# Side-chain replacements in a minibinder against tRNA pseudouridine synthase C

Target, tRNA pseudouridine synthase C from Verrucomicrobiota: MHLPIIYQDEDYVAIDKPPGLLVHRTQLDAYATQFALQILRDQIGQEVFPCHRLDRPTSGILLFALNQDALRFAQNQFVEKTTHKEYHAVVRGWTPASGEIDYDLRSEDNPTKSKSAQTRYTRVSRCQLELPVGRYPTARFSLLKLIPLTGRKHQLRRHMAHIRHPILGDTCHGDSTQNRFLREHFGVQRLLLRATRLEIEAPNHATRLQLEAPRACEFNQLIAALKLP

Starting binder, 91 residues: GSDDDEERIQKAIEEFQELLLEWFEDEKDDDEDILRELFDLLKENKVSFKSKAFKGFDPQKSSFEDFAFFDNDELLDVQFAFEEDLKKQAN

Predicted starting complex, target first:
Amino acid sequence: MHLPIIYQDEDYVAIDKPPGLLVHRTQLDAYATQFALQILRDQIGQEVFPCHRLDRPTSGILLFALNQDALRFAQNQFVEKTTHKEYHAVVRGWTPASGEIDYDLRSEDNPTKSKSAQTRYTRVSRCQLELPVGRYPTARFSLLKLIPLTGRKHQLRRHMAHIRHPILGDTCHGDSTQNRFLREHFGVQRLLLRATRLEIEAPNHATRLQLEAPRACEFNQLIAALKLP
Amino acid sequence: GSDDDEERIQKAIEEFQELLLEWFEDEKDDDEDILRELFDLLKENKVSFKSKAFKGFDPQKSSFEDFAFFDNDELLDVQFAFEEDLKKQAN
């Protein structure tokens, strides 16, 4: 199996990570990223080091370094929050045109401990499908661009659920009625969240690297099927 | 170090890597036990960090709550620092 390579130079390689489909065992759910790492190493014939992470069900840009100096250079930027990351998500309902979510996320095991988290969003498009869902006569969705300013676990998924616009296909933080609707009418059985853009400094580049996930992808086919222009 | 030290260090690195993969891939957002195991590995292996990115965090003196405050990017940086420190201990 070959992973789609979005970008490669002497220091970095970026892939278009597929959603959750790489997991063949359920023990710890660690195998998806490890599986991608093994495939990429074999595919390009050298060791690779992840510069950041995506949730297993999330698709899109995942950046790897090809050497330790490149790894450190990239990791420092993620830690200092000097990268720019964009995601696309399809969410339940019609959101405002834009907004900012400044809402601390807490651990379910220790609900008195909260961790700061911030997400900005912009609505790219919205749709209304003339099909009933739950008690509503029509189904309404929004396509959003999401910009996380922090990197908390499941942050985008939890923030969207918090404002009552959960991401479609999310089995952990989402809306089971909306997910069933998607499954039954569109055959969708994945999280509709995709890492679409990453901007990062790289050694020996006059300007930032600007990485974009391919537009020819399964996610965009689903968006089109959902009438999200 | 000795051959036994190098073997112990390699096992510790592999255990940390495996636990961190578990944390990143865990779809249930409620398993702080993994973070506790990661923190215990830092303490047990007497890790000393000299990176500004850790904001004064010291595995030997800081609390688990300080460690659990790290986000995912910071945890990857901790993995790198853990591996670097253990390899220096082998010299």

The site spans a helical face of the target, including Q68, R72, N76 and V79, and several loops rich in histidine, arginine and lysine, including H24, R53, R152 and K153. All structures and binding outcomes below are computed, and none comes from measurement.

Each trial makes replacements in the working design, the best binder so far, and is judged against it.

## Trial 1: A53→R + D73→M

Binder A53 lies in a loop and D73 in helix 4. Their contacts are unknown because the starting design cannot be placed reliably on the target. The predicted annotation for the pair is affinity-reducing. Placement stays uncertain, neither replacement can be blamed individually, and both are dropped.

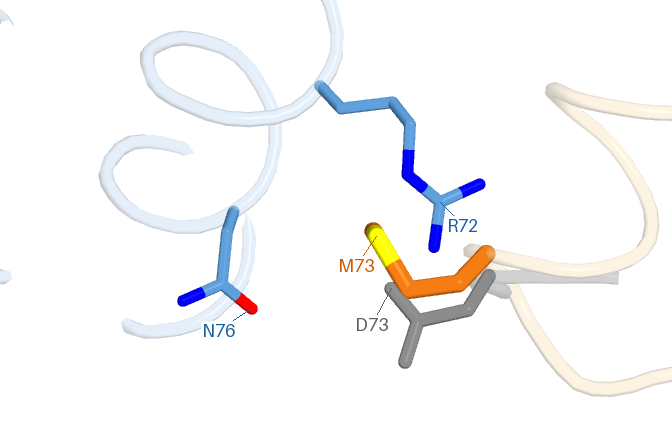
D73→M near target R72 and N76, with the old binder overlaid on the new pose (old side chain gray, new one orange, target residues blue). The close-ups each come from a single predicted structure, whose polar contacts are dashed; the text counts only contacts that most of the models share.

## Trial 2: E22→P

Binder E22 sits in helix 1, with no assignable contacts. The predicted call on E22→P is that it reduces binding. No dependable pose emerges. Proline lacks the amide hydrogen used in helical hydrogen bonding and may distort the helix. E22 stays.

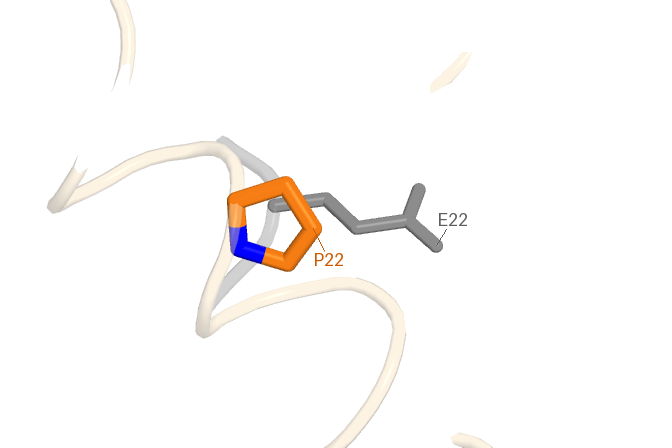
E22→P, with the old binder overlaid on the new pose and no target residue near enough to draw.

## Trial 3: K28→E

This replacement reverses the charge of binder loop residue K28, whose partners are undefined. Against the working design, the variant loses on predicted affinity. Its pose is also unresolved, so contacts cannot explain the result, and K28 stays.

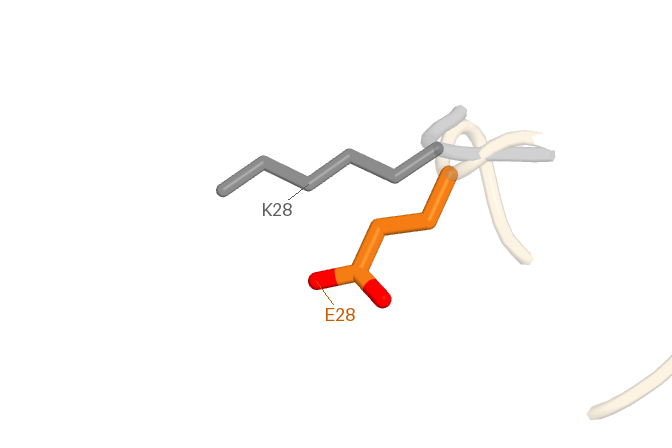
K28→E, with no target residue within drawing range.

## Trial 4: E18→H

Binder E18, in helix 1, likewise has no established partner. For E18→H with this target, the prediction is essentially no effect. The complex remains poorly defined, and the starting sequence continues as the working design.

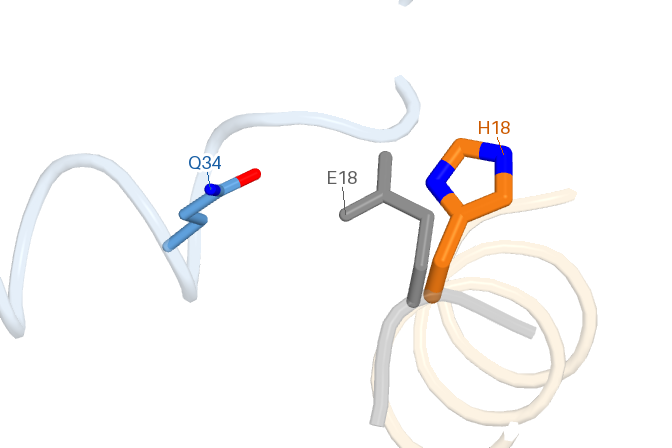
E18→H beside target Q34.

## Trial 5: D26→S

Binder D26 lies in the loop after helix 1, its contacts unknown. Relative to the working design, D26→S makes the modelled interaction stronger. The binder now adopts a credible pose, with the S26 backbone hydrogen-bonded to target K153. Since the contact uses the main chain, a small, uncharged side chain may help by letting the loop settle. S26 is carried forward.

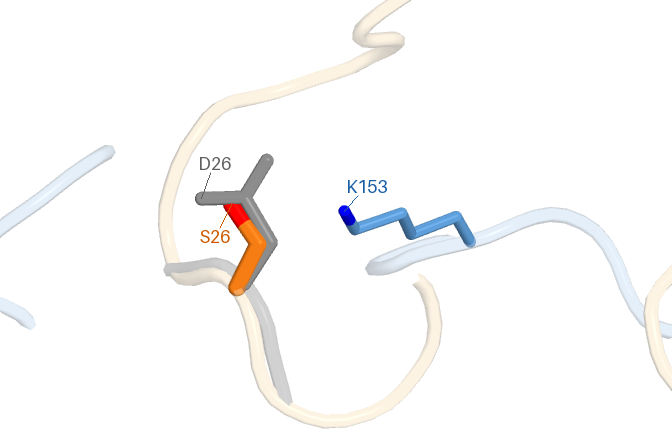
D26→S beside target K153.

## Trial 6: F69→D

Binder F69, in helix 3, rests against target K115 and makes a backbone hydrogen bond to target R152. As a result of F69→D, predicted affinity increases.

D69 keeps the hydrogen bond and adds a salt bridge to the same arginine, suggesting that this basic patch prefers a carboxylate to an aromatic ring. Elsewhere, binder D29 gives up packing with target E108 but gains a hydrogen bond to target H154, plus packing and a salt bridge with target R158. D69 is kept.

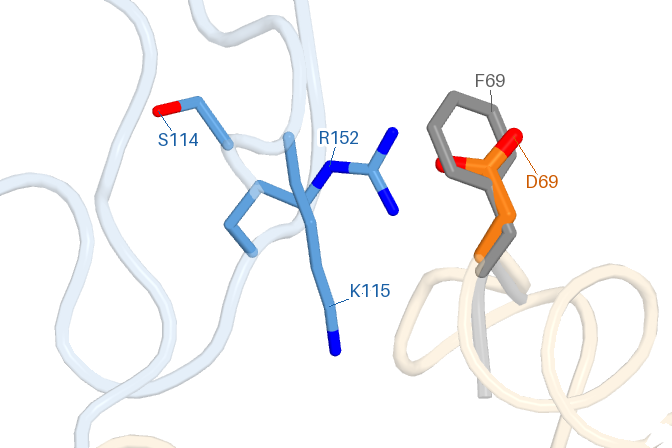
F69→D with target S114, K115 and R152.

## Trial 7: D71→N

Binder loop residue D71 forms a salt bridge with target K81, hydrogen-bonds to the backbone of target G151, and lies against target G151 and R152. The predicted annotation for D71→N is strongly affinity-reducing. The binder can no longer be placed with confidence. Asparagine preserves size but removes charge, so the carboxylate probably anchors this region. D71 stays.

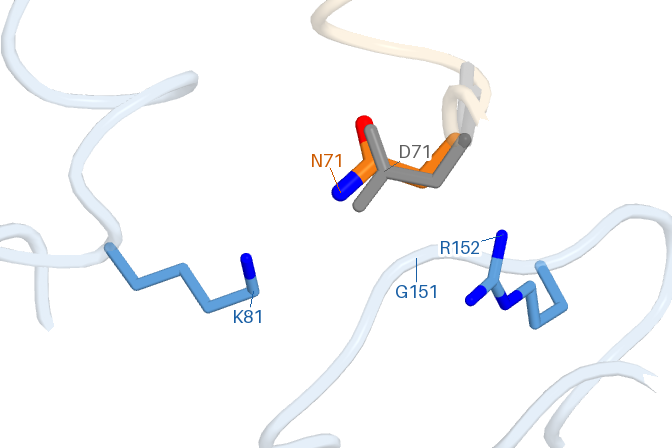
D71→N with target K81, G151 and R152.

## Trial 8: E22→W + K28→Y + D29→E

Binder E22 has no persistent target contact. In the following loop, K28 makes a salt bridge with target D109 and a backbone hydrogen bond to target K153, while D29 engages target E108, H154, R158 and H173. The predicted call on the combination is that it reduces binding.

W22 and Y28 find no lasting partners, and E29 only grazes target K153. Binder E27 gains contact with target P57, but binder D30 and E32 lose contacts with target S107, and D30 its salt bridge to target K115. Disruption of the loop's polar network is the likely cause, though no replacement is isolated. All are dropped.

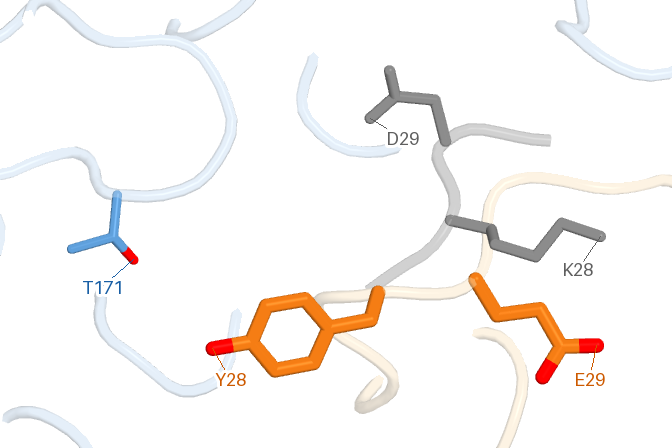
D29→E and K28→Y with target T171, the old binder overlaid on the new pose.

## Trial 9: E25→D + D69→E

Binder E25, in helix 1, touches target L22, hydrogen-bonds to target T33 and forms salt bridges with target R53 and R56. Binder D69 pairs with target R152. Against the working design, this variant loses on computed affinity.

E69 reproduces the contacts of D69, whereas D25 retains only the bridge to target R53. Binder D29 also loses its hydrogen bond to target H154. Shorter reach at position 25 is a plausible cause, but is not tested alone. Neither replacement is kept.

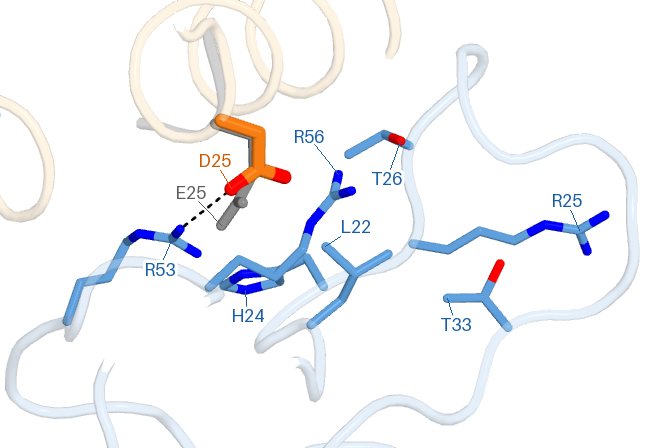
E25→D among target L22, H24, R25, T26, T33, R53 and R56.

## Trial 10: D77→F

Binder D77, in helix 4, sits against target V79. For D77→F with this target, the prediction is highly favorable.

F77 spreads across target Q75, N76 and V79, and binder F80 gains contact with target Q68, although binder E32 loses its hydrogen bond to target S107. The ring probably covers the target helix better while avoiding the cost of stripping water from a carboxylate beside valine. F77 is carried forward.

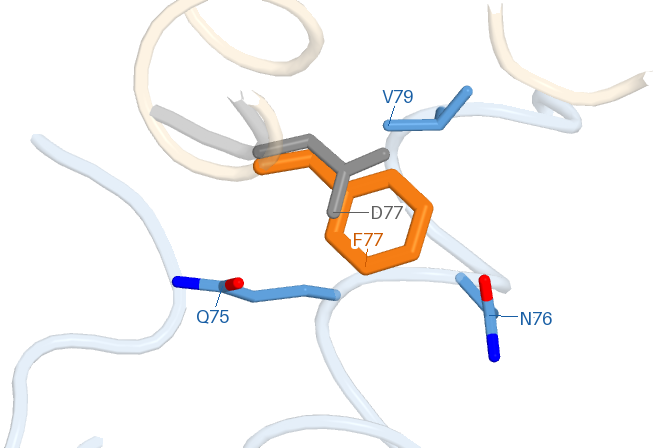
D77→F with target Q75, N76 and V79.

## Trial 11: E74→I

Binder E74, one helical turn from F77, also leans on target V79. Relative to the working design, E74→I makes the predicted interaction weaker. I74 touches the same valine, and binder D30 gains a backbone hydrogen bond to target S107, so the contacts do not account for the decline. E74 stays.

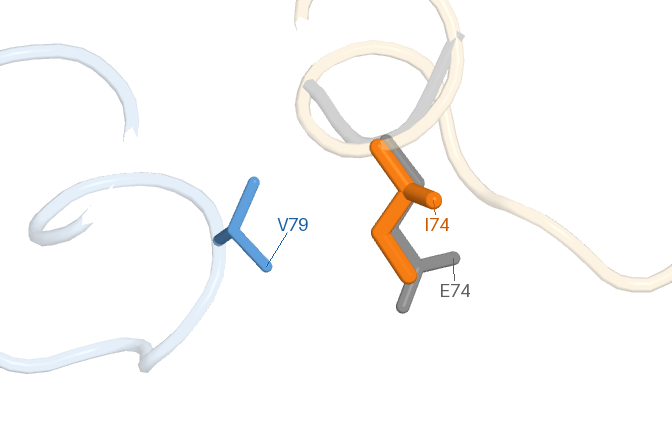
E74→I beside target V79.

## Trial 12: S26→F

Binder S26 holds target K153 through a backbone hydrogen bond. As a result of S26→F, modelled affinity decreases. F26 keeps that bond, but binder K28 loses its salt bridge to target D109, and binder D29 its hydrogen bond to target H154. The bulky ring may shift the rest of the loop, and it is not retained.

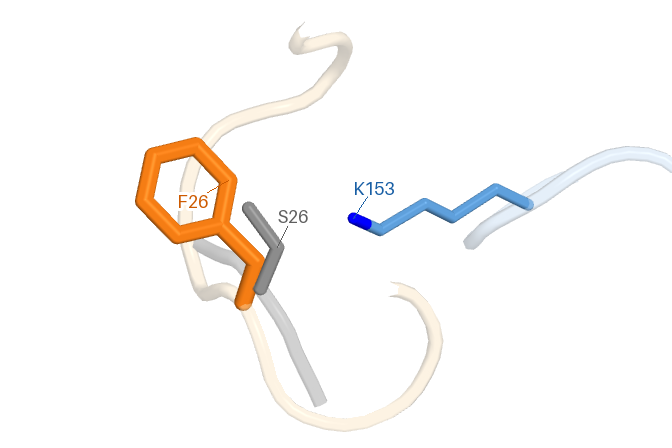
S26→F beside target K153.

## Trial 13: L21→D + N72→F + L76→Q

Binder L21, in helix 1, contacts target H24 and T26. In helix 4, N72 lies against target R53 and shares a main-chain hydrogen bond with target G151, while L76 meets target H52. The predicted annotation for the set is affinity-reducing.

D21 hydrogen-bonds to target H24 and forms a salt bridge with target R53, while binder E25 loses its own bridge to that arginine. F72 still touches target R53, but the hydrogen bonds from binder positions 71 and 72 to target G151 disappear, and Q76 makes only glancing contacts. These losses seem to outweigh the gains, which include new contacts by binder F24. The individual effects cannot be separated, and the set is dropped.

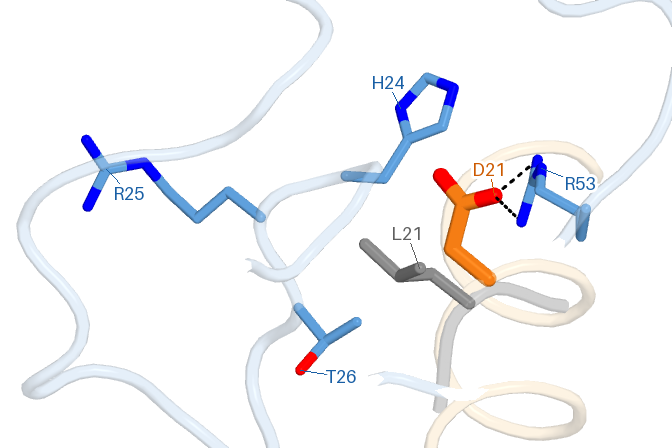
L21→D with target H24, R25, T26 and R53.

## Trial 14: F77→L

Binder F77 covers target Q75, N76 and V79. The predicted call on F77→L is that it leaves binding about the same. L77 still reaches target Q75 and V79. Binder F80 moves from target Q68 and R72 to Q75, and binder E25 loses its bridge to target R56. A sizeable hydrophobic side chain thus appears sufficient at position 77, aromatic or not. F77 stays.

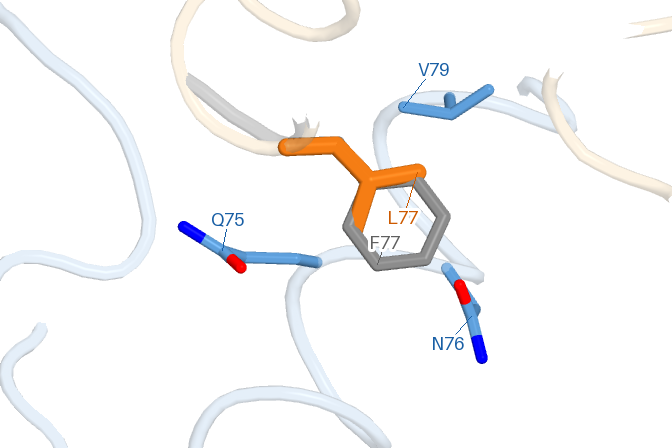
F77→L with target Q75, N76 and V79.

## Trial 15: L21→T + W23→Y + A81→L

In binder helix 1, L21 touches target H24 and T26, and W23 meets target K153 through packing and a backbone hydrogen bond. A81, in helix 4, has no regular partner. Against the working design, the variant wins on predicted affinity.

T21 and Y23 preserve those contacts, and L81 brushes target R72. Binder Q17 now lies against target H24 and hydrogen-bonds to it, while binder E25 releases target R56. A small adjustment of helix 1 may explain the gain, but no single replacement can be credited. All three are kept.

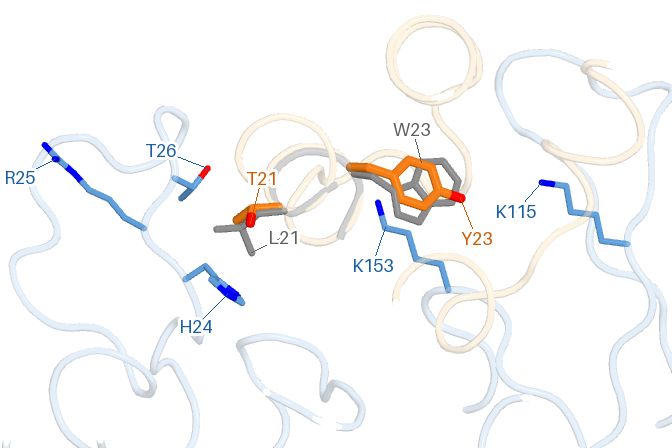
L21→T and W23→Y with target H24, R25, T26, K115 and K153.

## Trial 16: S26→A + F54→L

The binder S26 backbone bonds to target K153, and F54, in another loop, rests on target V79. For this pair with the target, the prediction is favorable.

A26 keeps the backbone bond, L54 only skims target V79, and binder F77 loses contact with target Q75. These changes do not explain the improvement, although alanine fits the apparent preference for a small, neutral residue at position 26. Both replacements are kept, with their separate contributions unknown.

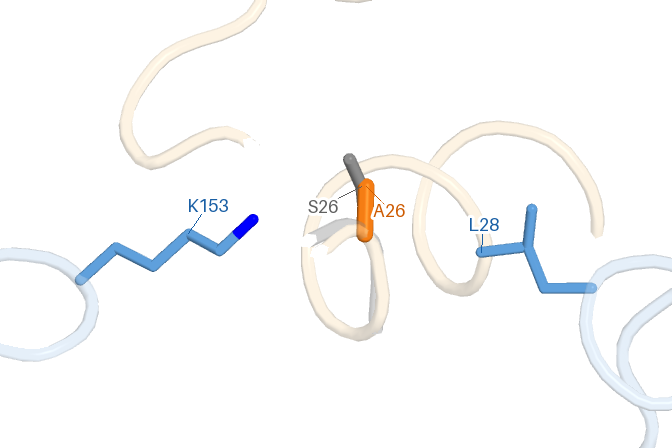
S26→A with target L28 and K153.

## Final design and target preferences

The best design is that of trial 16, which carries L21→T + W23→Y + D26→A + F54→L + F69→D + D77→F + A81→L. It has a confidently modelled interface and is predicted to bind far better than the start.

Final binder: GSDDDEERIQKAIEEFQELLTEYFEAEKDDDEDILRELFDLLKENKVSFKSKALKGFDPQKSSFEDFADFDNDELLFVQFLFEEDLKKQAN

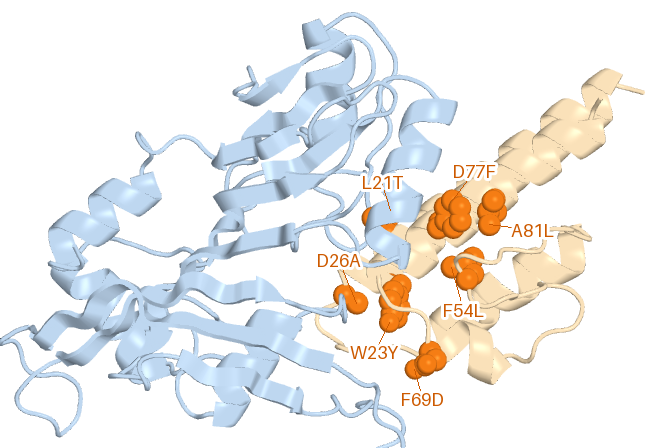
The final complex, with the target pale blue, the binder pale orange and side chains that differ from the start as orange spheres.

The predictions favor acidic binder side chains facing the target's basic residues. The clearest cases are D71 against target K81 and D69 against target R152. The modelled contacts also support E25 against target R53 and D29 against target R158, although these positions change only in combinations. The loop after helix 1 does best with a small, neutral residue at 26, whose backbone meets target K153, and with lysine at 28, opposite target D109.

On the target's helical face, the predictions favor phenylalanine or leucine at binder position 77, against target V79, with binder L76 and F80 extending the nonpolar surface. At the helix 1 contact, binder Q17 and T21 provide polar partners for target H24.

The predictions argue against neutralizing binder D71, reversing the charge at 28, placing aspartate or a bulky ring at 26, and putting proline at 22. Added hydrophobicity is favored only selectively: isoleucine at 74 lowers predicted affinity even though it touches the same target valine as F77.